User: The target is a bacterial protein of the gluconate 2-dehydrogenase subunit 3 family, possibly just one domain of it, and the binder is a 64-residue minibinder.

Target sequence: MDRRDLLRAVGAAAAFTMLPSTAEAAWASLAAAPNAGLQLLSATDAATLGALADTWFPRTDTPSATDVGVVAWIDVVVNEYYSDAERKQFNDGLAAIDALVQSGAVPMPAYSPASNAALFDVLEKKPRSDMAARGYWRLKGLVVHGYFTSERVQKEVLKNEIMPGRYVGDAPHIVPTR

Starting binder: QHHHYLVNKNFRLYRKIFPSPFRAFRRAKKEGKGVEKARKKLKKAFALLSELAQKLFEYYKEHH

Predicted starting complex, target first:
């Protein structure tokens, strides 16, 4: 499967349910004209983002972040809807995270599960003004947003997560469908 | 057993919030006018959905 076919498959899966219009618009933009005003992540950056995203949402009895197309969704959001300044902040944040990983501050191999667990612990303890920390919190926000707006998560996690008596506080409530 | 269906009142708001700001942003980009104003409206809708997603993540962490 080439890159265009992969992105179409991810976008189509994201577009078919109660997904927000940002995800639907992202798929439509990719399908209309490959790379026409869009910047796709390099293969290396996409793999790195996927490994980080799957640390927050690993594959268990629920799908991983990469299973549901979060990386392609982030690529479209950053490249289509961010301003130039926001896109620079995103890229600078990722570069700062990578510099930390390559410095030997966390176990090797880079972006392995053990490396990412240690990396997240380090980044969460940094001041929010730190460049790598800013990148971390922005990325986490994007991954969480993309995950819970994906078709698979809406159908498989949120619709099937209603349990009698379980407290969710002020979190959104989900009514099961028939 | 205490039966609660988790009712997401914000779910209808999701579906109402995003189509209009997104269509305005795409139109503004196509016409070359008011792109930044339209982007600000879209970012507000994005921020609301991000807050909701973060609450779902807190629930997800408690379940996992």
């Amino acid at each position: 499967m080439d890159r265009r076919d992969l992105l179409r498959a991810v976008g189509a899966a994201a577009a078919f349910t109660m997904l927000p219009s940002t995800a639907e618009a992202a798929w439509a933009s990719l399908a209309a004209a490959p790379n026409a005003g869009l910047q796709l992540l390099s293969a290396t950056d996409a793999a790195t983002l996927g490994a980080l995203a799957d640390t927050w949402f690993p594959r268990t009895d629920t799908p991983s972040a990469t299973d549901v197309g979060v990386v392609a969704w982030i690529d479209v959001v950053v490249n289509e809807y961010y301003s130039d300044a926001e896109r620079k902040q995103f890229n600078d944040g990722l570069a700062a995270i990578d510099a930390l990983v390559q410095s030997g501050a966390v176990p090797m191999p880079a972006y392995s599960p053990a490396s990412n667990a240690a990396l997240f612990d380090v980044l969460e303890k940094k001041p929010r003004s730190d460049m790598a920390a800013r990148g971390y919190w922005r990325l986490k926000g994007l991954v969480v947003h993309g995950y819970f707006t994906s078709e698979r998560v809406q159908k498989e996690v949120l619709k099937n997560e209603i349990m009698p008596g379980r407290y969710v506080g002020d979190a959104p409530h989900i009514v099961p469908t028939r | 057993q205490h039966h609660h269906y988790l009712v997401n009142k914000n779910f209808r708001l999701y579906r109402k919030i995003f189509p209009s700001p997104f269509r305005a942003f795409r139109r503004a980009k196509k016409e070359g006018k008011g792109v930044e104003k339209a982007r600000k409206k879209l970012k507000k809708a994005f921020a609301l959905l991000s807050e909701l997603a973060q609450k779902l993540f807190e629930y997800y962490k408690e379940h996992h």

Where is the site?

Model: It is a largely helical surface that includes the target's Trp73, Val77, Tyr81, Val144, His145 and Phe148. The two-helix binder meets it mainly through its second helix. All structures and binding effects here are computed, not measured.

User: Call the best design so far the parent sequence. Is the binder edit A53L beneficial, detrimental or neutral?

Model: Strongly detrimental, by prediction. The binder's Ala53 rests against the target's Val144, and with leucine no reliable complex emerges. The space probably suits only a small side chain.

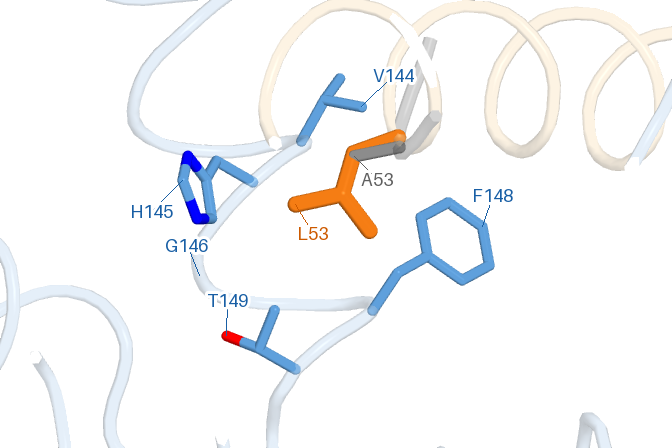
A53L laid onto the parent's pose near the target's Val144 and His145, with the old side chain gray, the new one orange and target residues blue. These views use one predicted model apiece and draw its polar contacts as dashes; the text counts only contacts that most of the models share.

User: Should I prioritize S50E?

Model: No particular reason; predicted binding is about unchanged. Serine hydrogen-bonds to the target's His145, while glutamate simply lies against it in a different pose. The parent sequence stays.

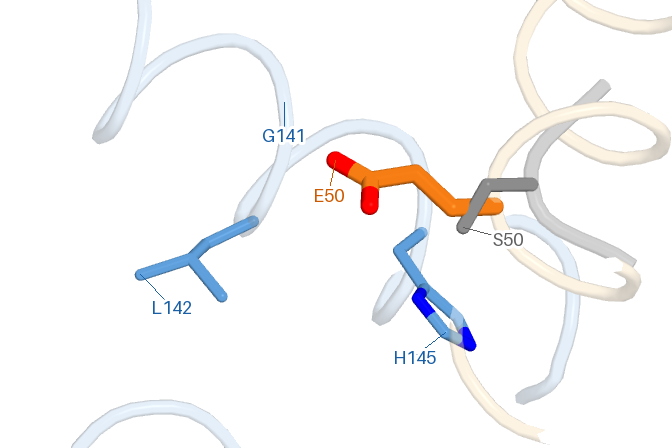
S50E with the target's Gly141, Leu142 and His145.

User: How does Y59W fare against the parent sequence?

Model: About equally in the model, so it is not kept. Tyrosine touches and hydrogen-bonds to the target's Glu161. Tryptophan, which lacks the hydroxyl, meets the target's Met1 and Ala9 in another pose.

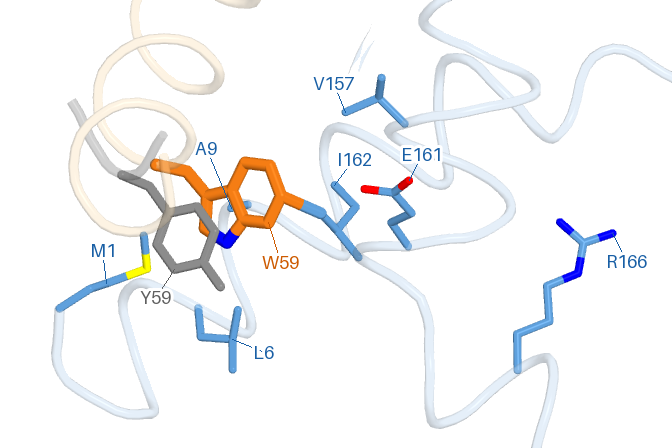
Y59W with the target's Met1, Ala9 and Glu161.

User: What label fits R12L, P19L and F22K together?

Model: Beneficial, as predicted, and all three enter the parent sequence. Positions 12 and 19 previously have no lasting contact; now Leu12 grazes the target's Gln154 and Asn160, and Leu19 meets its Phe16. Position 22 trades the target's Tyr81 for a faint touch on Ser21. As the pose shifts, the binder's Asn8 reaches Leu158 and its Phe11 reaches Phe148 and Thr149. Fuller use of the first helix may explain the gain, but no single edit can be credited.

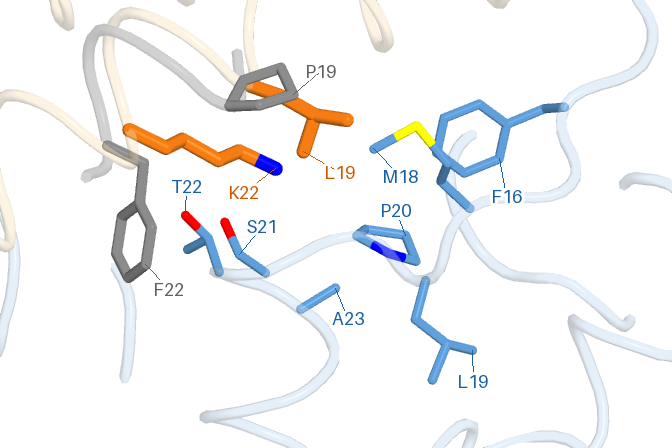
F22K and P19L with the target's Phe16 and Ser21.

User: Should I prioritize the variant with F11Y, K29L and H64N?

Model: No; predicted binding falls sharply, and the model cannot place the binder with confidence. In the parent sequence, Phe11 lies against the target's His145, Phe148 and Thr149, Lys29 hydrogen-bonds to the backbone of its Glu80, and His64 to its Thr62. All three sets of contacts are disturbed at once, so the cause is unclear.

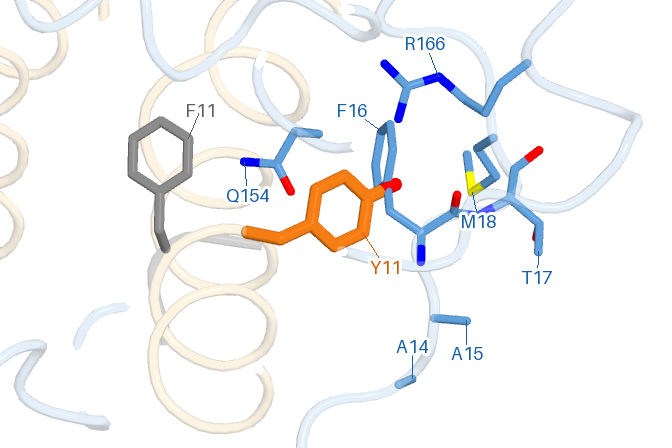
F11Y laid onto the parent's pose near the target's Phe16, Met18 and Gln154.

User: How does K22N compare?

Model: It is predicted to fare far worse, with no dependable binding arrangement. Lys22 only brushes the target's Ser21, so contacts do not explain this. Asparagine's lack of charge or weaker taste for helices may matter.

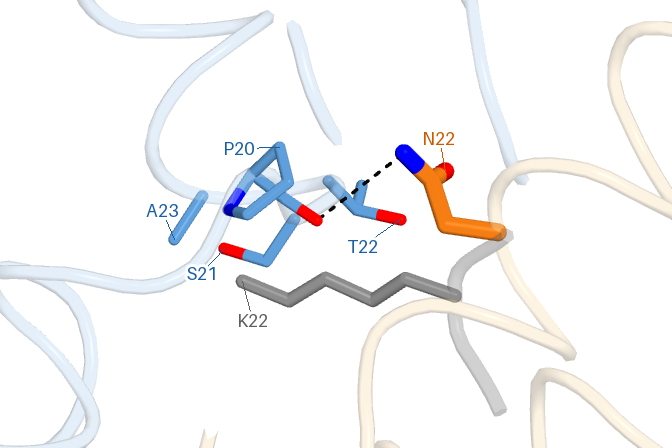
K22N with the target's Pro20, Ser21 and Thr22.

User: Which label would you give K43M?

Model: Beneficial in the prediction, and it joins the parent sequence. Lysine forms a salt bridge with the target's Glu86, whereas methionine settles against its Tyr81 and Tyr82, plausibly a good match of flexible nonpolar chain to aromatic rings. In the shifted pose, the binder's Arg39 takes over the salt bridge. The hydrogen bonds from its Lys29 and His64 disappear, so they seem dispensable.

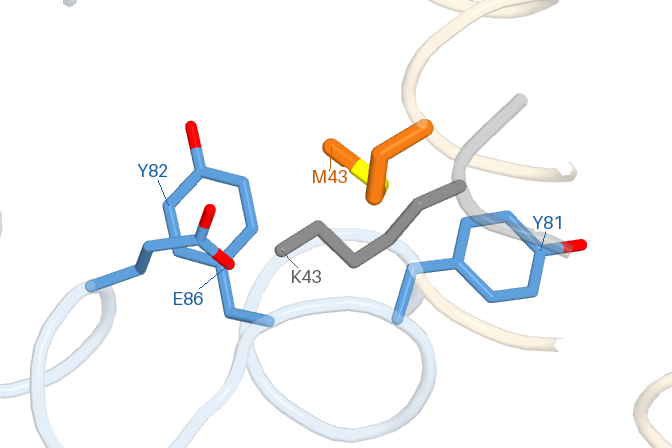
K43M with the target's Tyr81, Tyr82 and Glu86.

User: On this parent sequence, is A53L worth prioritizing?

Model: No; computed binding falls. Alanine touches the target's Val144 and His145, while leucine keeps only His145 and the binder sits differently. Crowding again seems likely, and Ala53 stays.

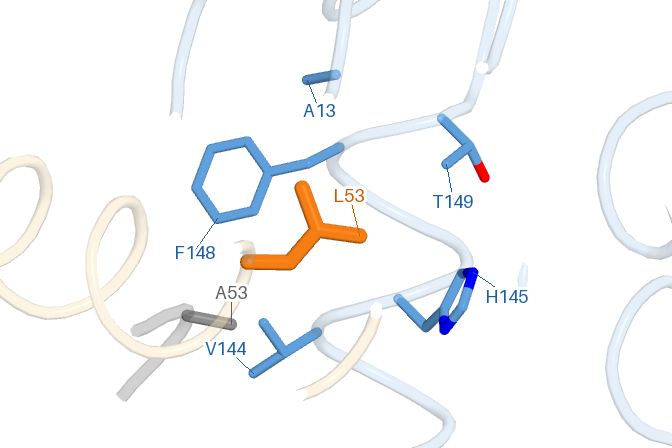
A53L with the target's Val144, His145 and Phe148.

User: How does L49N fare?

Model: Far worse in the model, which finds no convincing pose. Leucine lies against the target's His145, and a shorter, polar asparagine probably cannot supply the same nonpolar cover for that ring.

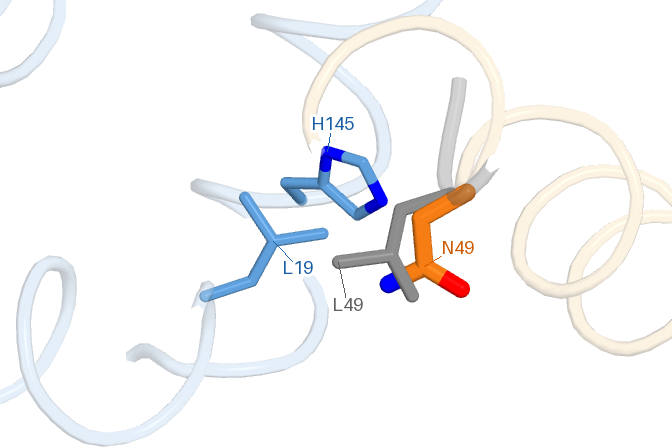
L49N with the target's Leu19 and His145.

User: Are N8E, L42I and F46L together beneficial, detrimental or neutral?

Model: Detrimental, by prediction. Glu8 loses asparagine's hydrogen bond to the target's Gln154 and its contact with Leu158. Ile42 keeps leucine's partner, the target's Tyr81. Leu46 touches Tyr81 and His145 but gives up Trp73, Val77 and Leu142, which phenylalanine reaches. As the pose shifts, the binder's Arg39 gains contact with Tyr81 and its Ser50 loses the bond to His145. An underfilled hydrophobic patch is a plausible cause, though the edits are not separated.

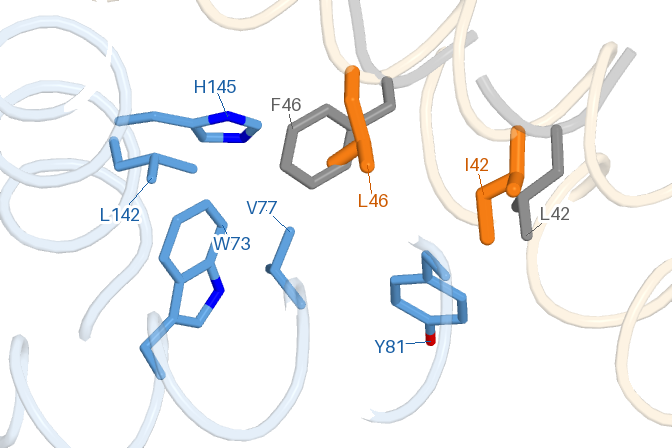
F46L and L42I with the target's Trp73, Val77, Tyr81, Leu142 and His145.

User: Should K16R be a priority?

Model: No particular reason; modelled binding is much the same. Neither positive side chain holds a contact with the target. A shift brings the binder's Phe57 against the target's Trp56, without evident benefit, and Lys16 stays.

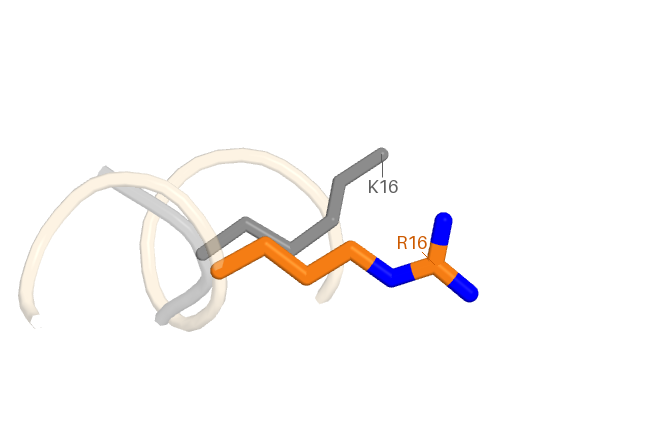
K16R with the old binder laid onto the new pose and no target residue close enough to draw.

User: How does R26Y compare with the parent sequence?

Model: It is predicted to fare better and is carried forward. Arginine hardly reaches the target's Glu80, while tyrosine rests on its Tyr81, probably adding useful aromatic packing. With the accompanying shift, the binder's Phe25 meets the target's Glu80 and its Phe57 meets Trp56.

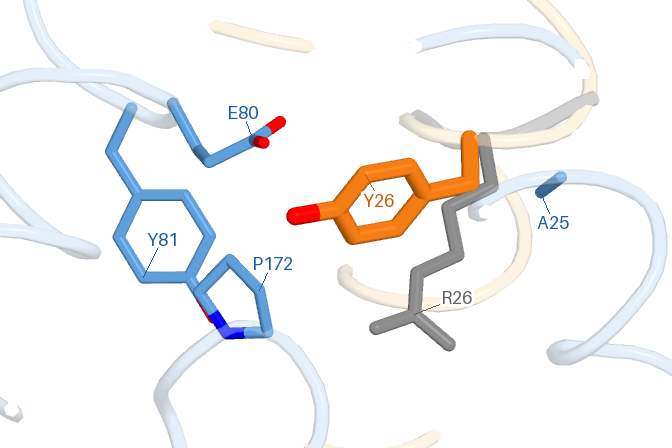
R26Y near the target's Glu80 and Tyr81, with the old binder laid onto the new pose.

User: What is the label for K30V?

Model: Neutral, as computed, so it is not adopted. The pose moves, but neither lysine nor valine engages the target steadily.

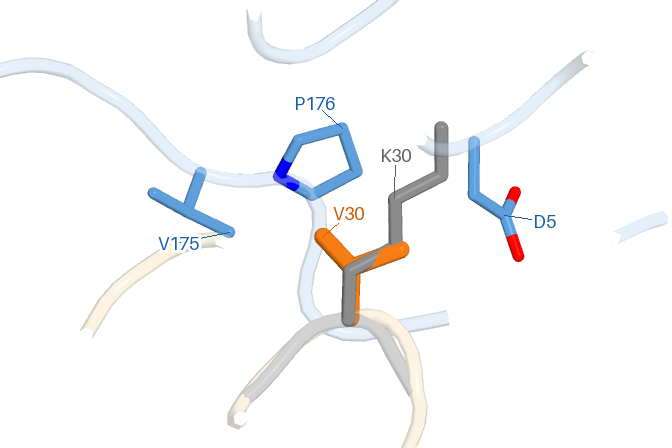
K30V near the target's Asp5, Val175 and Pro176, with the old binder laid onto the new pose.

User: Should I prioritize K22R?

Model: Yes; predicted binding rises, and the parent sequence takes it up. Both side chains only skim the target's Tyr81, so the direct contact explains little. The benefit may come through the shifted pose, in which the binder's Phe11 gains contact with the target's His145 and its Arg15 hydrogen-bonds to Thr149.

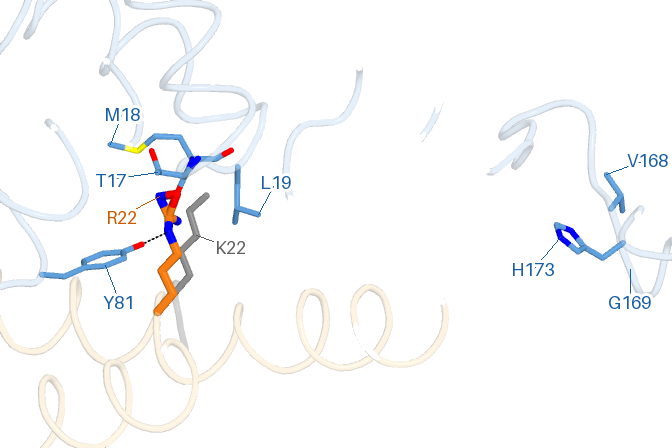
K22R with the target's Met18, Leu19 and Tyr81.

User: How does the variant with N8K, L49N and Q54L fare?

Model: Far worse by prediction, in a different pose. Lys8 loses asparagine's hold on the target's Gln154 and Leu158, and Asn49 scarcely touches the His145 that leucine covers. Leu54 replaces a faint contact with the target's Val144 by packing against Trp137, Lys140 and Gly141. L49N is a likely contributor, given its earlier result alone, but the other edits' effects are unknown.

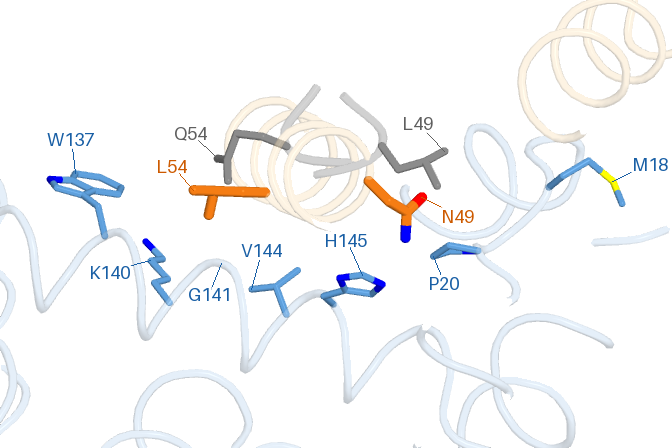
Q54L and L49N near the target's Trp137, Lys140 and His145, with the old binder laid onto the new pose.

User: Which design is best overall?

Model: The K22R variant, which differs from the start by R12L, P19L, F22R, R26Y and K43M. It is predicted to bind far better than the start, with a confidently modelled interface.

Final binder: QHHHYLVNKNFLLYRKIFLSPRRAFYRAKKEGKGVEKARKKLMKAFALLSELAQKLFEYYKEHH

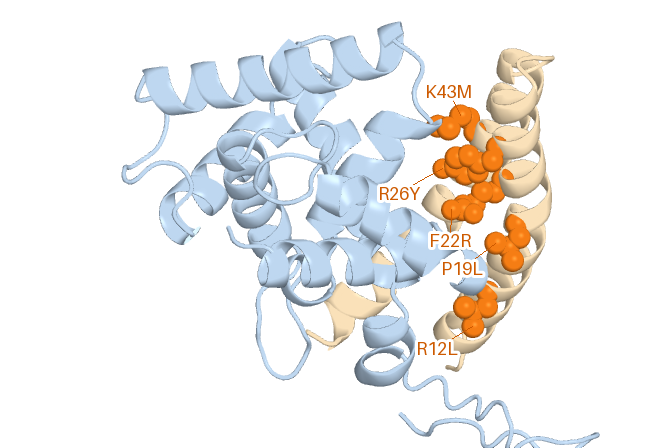
The final complex, with the target pale blue, the binder pale orange and side chains that differ from the start as orange spheres.

User: What does this target want from a binder?

Model: The predictions favor a mostly nonpolar second helix. The binder's Phe46 fills the target's patch of Trp73, Val77, Tyr81, Leu142 and His145, with Leu49 covering His145 and a small Ala53 beside Val144. Further along, the binder's Leu56, Phe57 and Tyr60 gather around the target's Phe148.

They also favor aromatic or nonpolar side chains around the target's Tyr81, notably the binder's Tyr26 and Met43, alongside Phe18, Phe25 and Leu42. On the first helix, Phe11 lies against the target's His145 and Phe148, and arginine is preferred at 22 for reasons that remain unclear. Polar links complete the modelled interface, from the binder's Asn8 to the target's Gln154, Arg15 to Thr149, Tyr26 to Glu80, Arg39 to Glu86 and Ser50 to His145.

The predictions argue against leucine at binder position 53 and asparagine at 49 or 22. More tentatively, since those edits come only in groups, they discourage shrinking Phe46 or putting a charge at position 8.